# A helical minibinder against a Flavobacterium PrcB family protein

The target was a protease complex subunit of the PrcB family from Flavobacterium, possibly one domain of the full protein. Its site combined an N-terminal helix, an extended stretch of loop and strand, and a further helix following that strand.

Target sequence: MKKIVLICSFLFLLMGCSSDESSEFNESAVQYSLIAQNDFSVSTTESFIESKLVIKDIKSWTTFLATINGQSQLTATFTETEIDFTKYQIIAVFDEIRHYGGYSVDITRIVENGNKIVIQVEHLKKGNIATVVTHPFHIIKMPRSNKKVIFKEIKT

Starting binder, 75 residues: DSIAINLQFLLQRVINYYEDNADDDDDEVKSIAIFLLKGILKILKQYKDDPKIKKQVKLLIELAEDFKEKVESDQ

Folding the sequences together gives this model.
Amino acid sequence: MKKIVLICSFLFLLMGCSSDESSEFNESAVQYSLIAQNDFSVSTTESFIESKLVIKDIKSWTTFLATINGQSQLTATFTETEIDFTKYQIIAVFDEIRHYGGYSVDITRIVENGNKIVIQVEHLKKGNIATVVTHPFHIIKMPRSNKKVIFKEIKT
Amino acid sequence: DSIAINLQFLLQRVINYYEDNADDDDDEVKSIAIFLLKGILKILKQYKDDPKIKKQVKLLIELAEDFKEKVESDQ
Repeated sequence: MKKIVLICSFLFLLMGCSSDESSEFNESAVQYSLIAQNDFSVSTTESFIESKLVIKDIKSWTTFLATINGQSQLTATFTETEIDFTKYQIIAVFDEIRHYGGYSVDITRIVENGNKIVIQVEHLKKGNIATVVTHPFHIIKMPRSNKKVIFKEIKT
Repeated sequence: DSIAINLQFLLQRVINYYEDNADDDDDEVKSIAIFLLKGILKILKQYKDDPKIKKQVKLLIELAEDFKEKVESDQ
């Protein structure tokens, strides 16, 4: 696990600390559709990392589905699993493991400007007293873009 | 076991890093991506015979090897 944490920390530094090049462009809203949003119960001995992913090809997507499905059939609840990556791309956000139920991770807005796509991520549900271990996620489909995808976390 | 899922997340982050940056600073971006892919592959190969996850690990190794080959051929 320490090697995975180190690799994740390095990747976070590469992506999370990048400053804007130009934030003066006009923004336009991007429409997107739900694939899945839920939390799934994990054992208390599991350790999942927080992650924000852009999936742009069928091989990455089919590997992702096989890996996250494991033995749980989680992907059976997805609104669709066959994606035309010539037209679309997938955004998937996974929160850190929570030790209570009632948390969420939420893609609340997608905007496009001249050089980037900005994905707004929030945590609208703040937990409850149910003592279950959960891993919140939100997966959506949006139009394919060659623009760089930036995630903007809104803390409230 | 969560190791396969976490390695999938890390692998996808390396793919996204390369896709976002390869045009601007090709040699350095390639070197960083190959370094990270080698690290991920080393960890994945430690689990190739784990009966709980070997199917997922095999798929992840194939994806990582294919992507590493793509990065190395982008000259």

The binder's first helix supplied most of the contacts, with its second and third helices at the margins. All structures here were computed rather than measured, so every effect on binding is a prediction. Each variant was compared with the incumbent, the best design up to that point.

## S31A

S31A left the ranking essentially unchanged and was not retained. Neither serine nor alanine at this position in the binder's second helix made steady contact with the target, so the lost hydroxyl had no evident interface role.

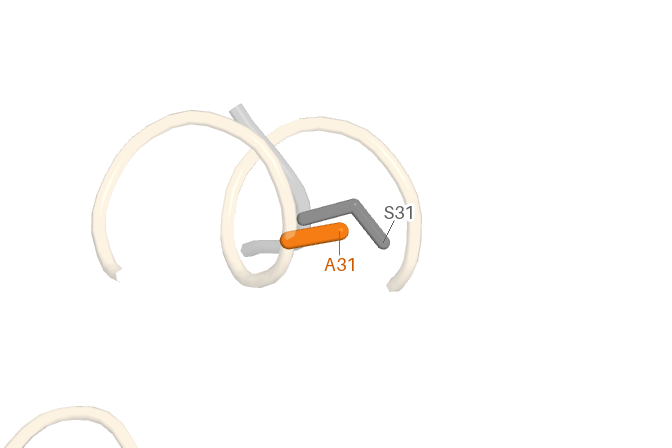
S31A, with no target residue near enough to draw; close-ups show the old side chain in gray, the new in orange and target residues in blue. Each close-up shows one of several predicted models, with close polar atoms joined by dashes; the text follows the consensus of the predictions, so the two can differ.

## D1N

D1N was favored by the calculation and became the incumbent. The binder's first residue only grazed target E46, before and after. Replacing a carboxylate with a neutral amide may have eased repulsion from that glutamate, though so marginal a contact is thin evidence.

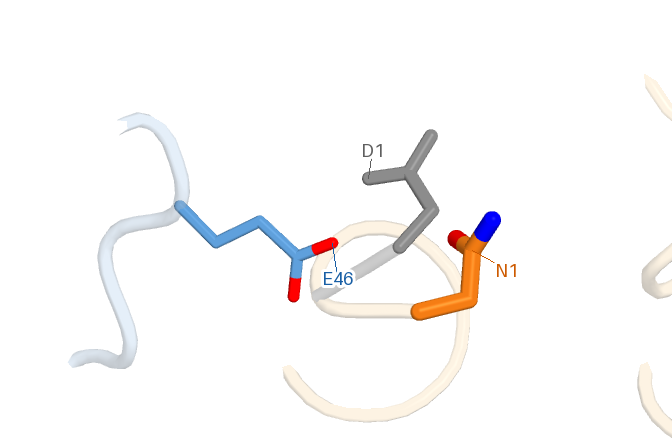
D1N beside target E46.

## R13F and L63W

R13F with L63W ranked far worse, and the complex could no longer be modelled confidently. Binder R13, in the first helix, had brushed target L53, while binder L63, in the third, had rested against target K59, S60 and T63. Tryptophan may have been too bulky there, but the loss of arginine could also have been responsible.

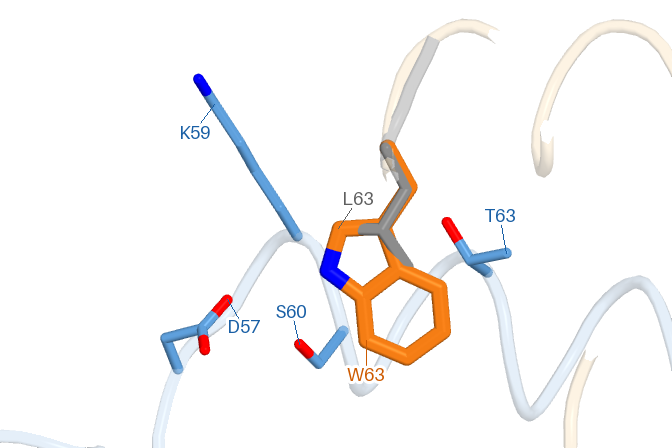
L63W overlaid on the incumbent's pose, near target D57, K59, S60 and T63.

## R13Q

R13Q alone was strongly disfavored, again leaving no reliable placement. Losing the arginine was therefore damaging even with binder L63 intact. Its length or charge may have mattered, since neither replacement kept them, but its faint contact with target L53 did not explain so large an effect.

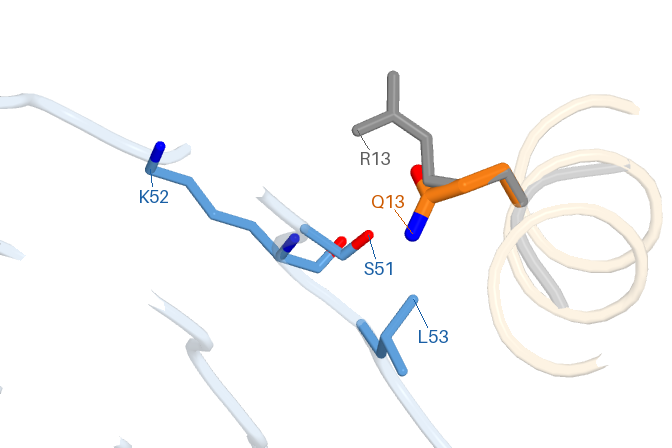
R13Q overlaid on the incumbent's pose, near target S51, K52 and L53.

## Q8R and K52L

The Q8R and K52L variant came out far behind in the prediction, with its binding mode unresolved. Binder Q8, in the first helix, had lain against target F64 and T67, and binder K52, in a loop, had just reached target Q71. A long, charged arginine plausibly suited that partly aromatic patch poorly, although neither mutation was tested alone.

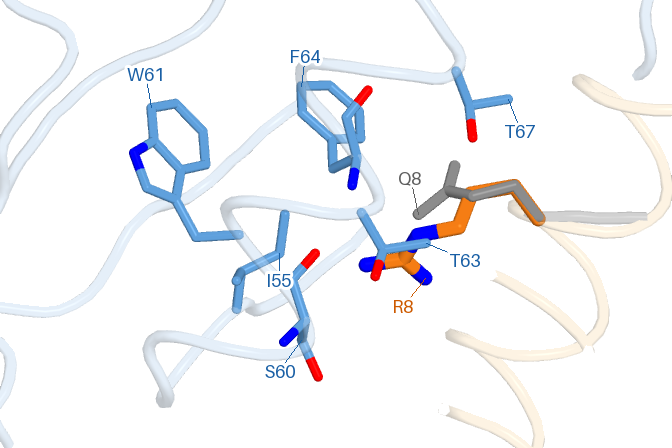
Q8R overlaid on the incumbent's pose, near target I55, T63, F64 and T67.

## I5V and E28K

I5V with E28K ranked better, and both were carried forward. Isoleucine at binder position 5 had packed against target F48, T67 and I68; the shorter valine kept F48 and T67. Binder position 28, in the second helix, had no lasting target contact with either charge. The contacts did not account for the gain, and neither mutation could be credited separately.

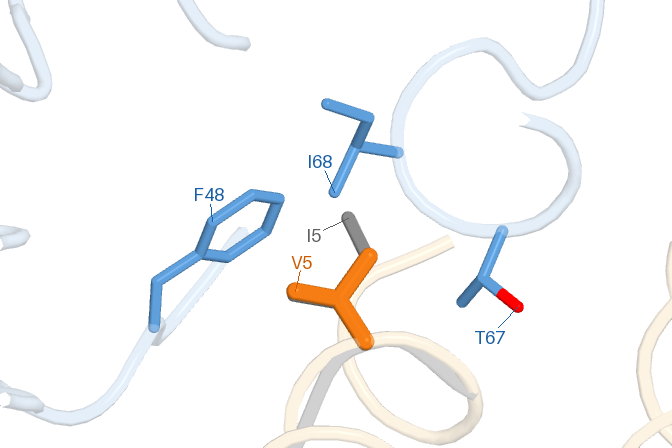
I5V near target F48, T67 and I68, with the old binder laid onto the new pose.

## V5D

V5D was predicted to be severely damaging and yielded no dependable complex. Binder V5 had covered target F48 and T67. Aspartate is similar in size but costly to remove from water, which suggests that this position accepted isoleucine and valine because both are nonpolar.

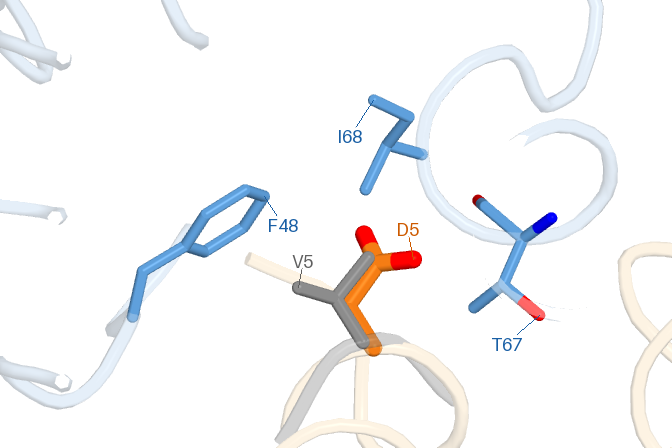
V5D overlaid on the incumbent's pose, near target F48, T67 and I68.

## N6Y

N6Y was computed to be highly unfavorable. Binder N6 had hydrogen-bonded to the backbone of target S47 and I49 while nestling against F48 and I49. Tyrosine gave up these interactions and lay instead on target I4 and C8, and binder L10 lost touch with target I49. The new packing apparently could not replace a small amide that satisfied the loop's backbone.

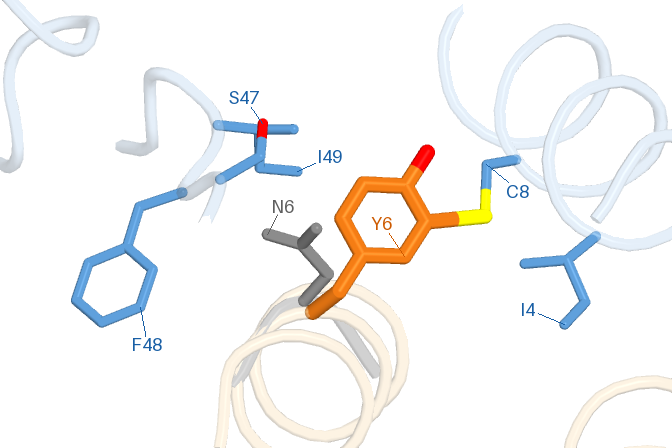
N6Y among target I4, C8, S47, F48 and I49.

## I3G and F9W

Combining I3G with F9W ranked much worse, leaving the binder's position uncertain. Binder I3 had only skimmed target I4, whereas binder F9 had sat among target I49, S51, L53 and F94. The larger indole may have crowded this mostly hydrophobic pocket, or glycine may have loosened the start of the helix.

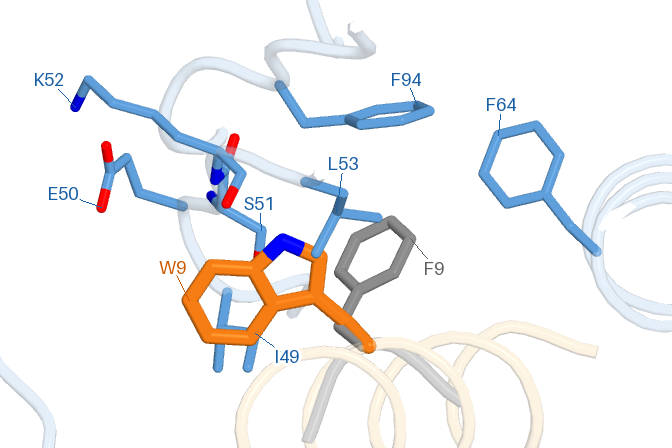
F9W overlaid on the incumbent's pose, near target I49, S51, L53, F64 and F94.

## N16R

The calculation heavily disfavored N16R and found no convincing arrangement for it. Binder N16 had packed against target V54 and hydrogen-bonded to its backbone. Arginine can also donate hydrogen bonds, but its much longer side chain probably could not do so at the same short range.

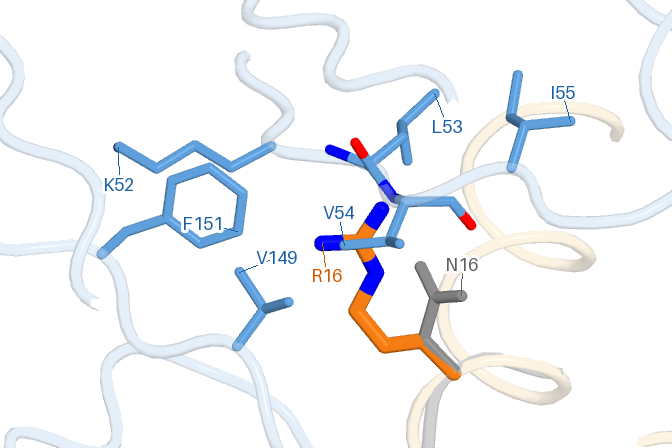
N16R overlaid on the incumbent's pose, near target L53, V54, I55 and V149.

## Q8V

Q8V came out ahead in the prediction and became the new incumbent. Valine touched target F64 and T67, just as the binder's glutamine had. With the partners unchanged, the likely benefit was chemical: a compact hydrocarbon covered the patch without burying a polar group, consistent with the poor showing of the variant carrying arginine here.

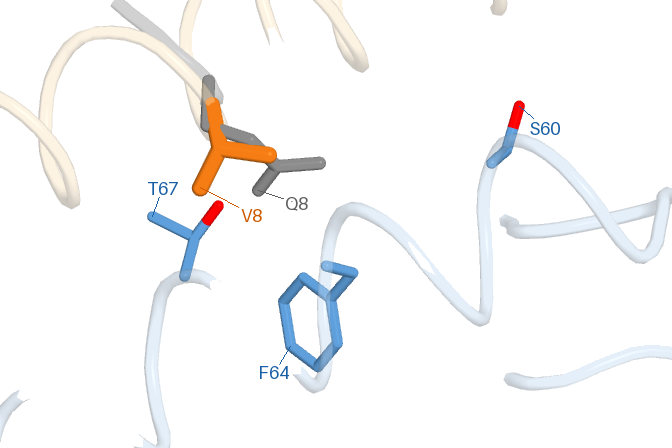
Q8V beside target S60, F64 and T67.

## Y17F

Y17F was predicted to be tolerated but brought no clear gain, so tyrosine stayed. In this comparison neither ring at binder position 17 engaged the target consistently, and the hydroxyl appeared dispensable.

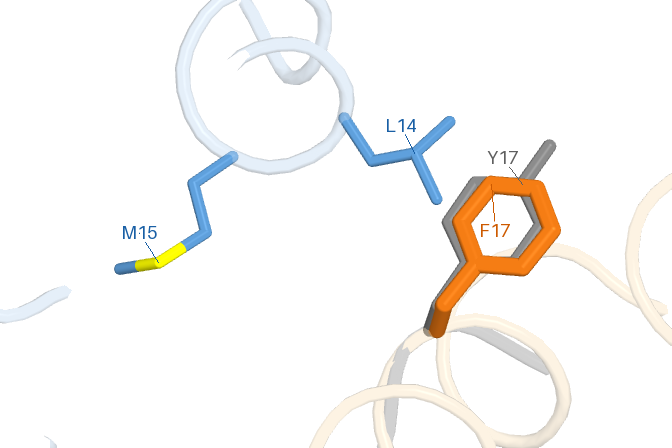
Y17F near target L14 and M15.

## Q12S

Q12S fell far behind in the prediction, with no trustworthy model of the complex. Binder Q12 had stretched across target L53 and I55 and hydrogen-bonded to the backbone of V54. Serine was presumably too short to supply either the packing or the bond.

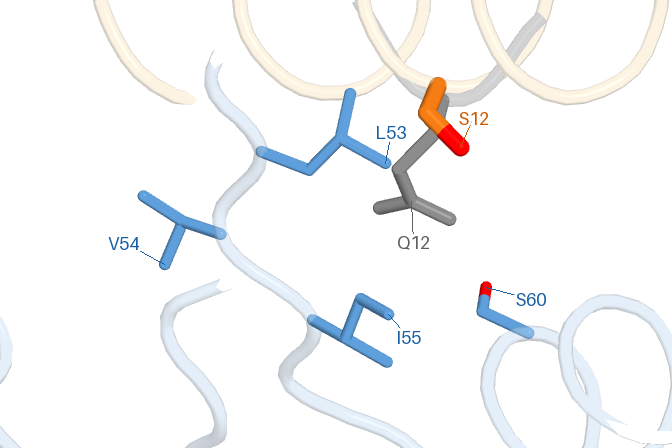
Q12S near target L53, V54, I55 and S60.

## N6I and L10V

N6I with L10V was computed to be very unfavorable and could not be placed with confidence. Isoleucine, like tyrosine earlier, lacked the amide through which binder N6 held the backbone of target S47 and I49. Valine also shortened binder L10, which had bridged target I7, C8, L11 and I49, so both mutations may have contributed.

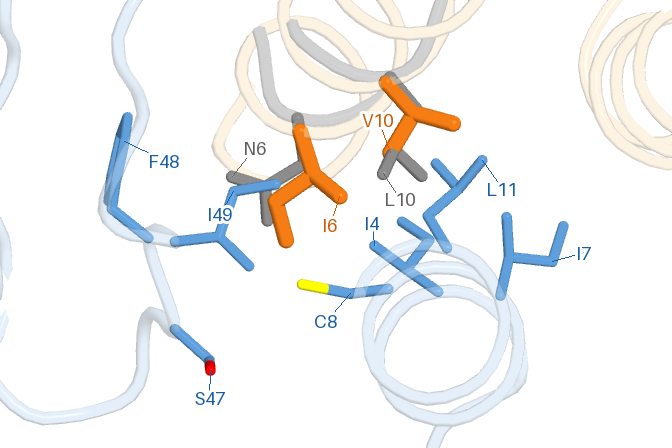
N6I and L10V overlaid on the incumbent's pose, near target I7, C8, L11, S47 and I49.

## Q12E

Q12E also ranked far worse, without a well-defined binding mode. Glutamate preserved the reach of binder Q12 but put a charge beside target L53 and I55, and its carboxylate could not donate a hydrogen bond to the V54 backbone. Together with the serine result, this implied a need for both length and a neutral amide.

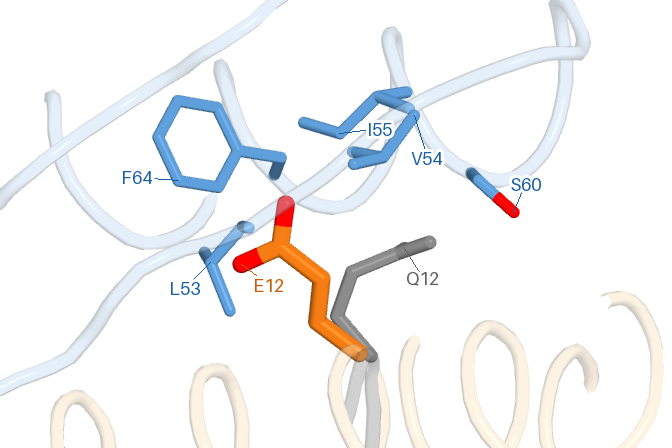
Q12E overlaid on the incumbent's pose, near target L53, V54 and I55.

## F9M and L60K

F9M with L60K was predicted to be highly damaging, and its docking remained uncertain. Binder F9 had filled the space among target I49, S51, L53, F64 and F94, while binder L60, in the third helix, had leaned on target T63. Flexible methionine may have fitted less snugly than the phenyl ring, but the added lysine charge was an alternative explanation.

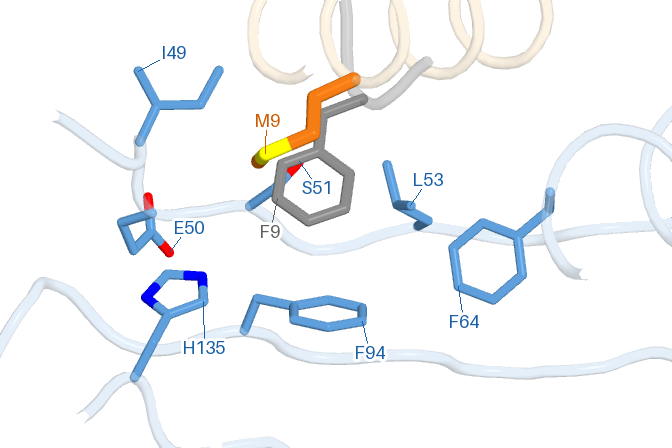
F9M overlaid on the incumbent's pose, near target I49, L53, F64 and F94.

## What the target wanted from a binder

The best design carried D1N, I5V, Q8V and E28K. It ranked far better than the start, and its interface was predicted with confidence.

Final binder: NSIAVNLVFLLQRVINYYEDNADDDDDKVKSIAIFLLKGILKILKQYKDDPKIKKQVKLLIELAEDFKEKVESDQ

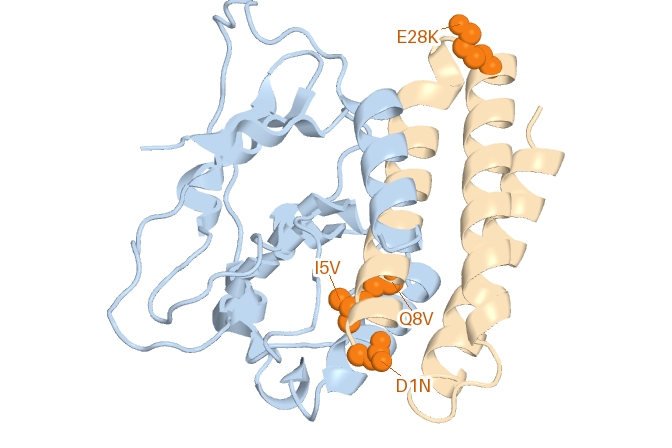
The final complex, with the target pale blue, the binder pale orange and side chains differing from the start as orange spheres.

The predictions favored a first helix that combined backbone recognition with hydrophobic packing. Binder N6, Q12 and N16 offered neutral amides to the target backbone, N6 at S47 and I49 and the other two at V54. Alongside them, compact nonpolar side chains suited binder position 5, against target F48, and position 8, against target F64 and T67.

Binder R13, which finally lay against target F12 and L53, was also worth keeping. So, more tentatively, were binder F9 in its pocket, L10 against the target's N-terminal helix, and L60 and L63 near target T63, which were changed only in paired mutations. A neutral residue was preferred to aspartate at binder position 1, near target E46.

The calculations argued chiefly against placing charge on the hydrophobic contacts and against exchanging the backbone-binding amides for side chains of different reach or hydrogen-bonding character.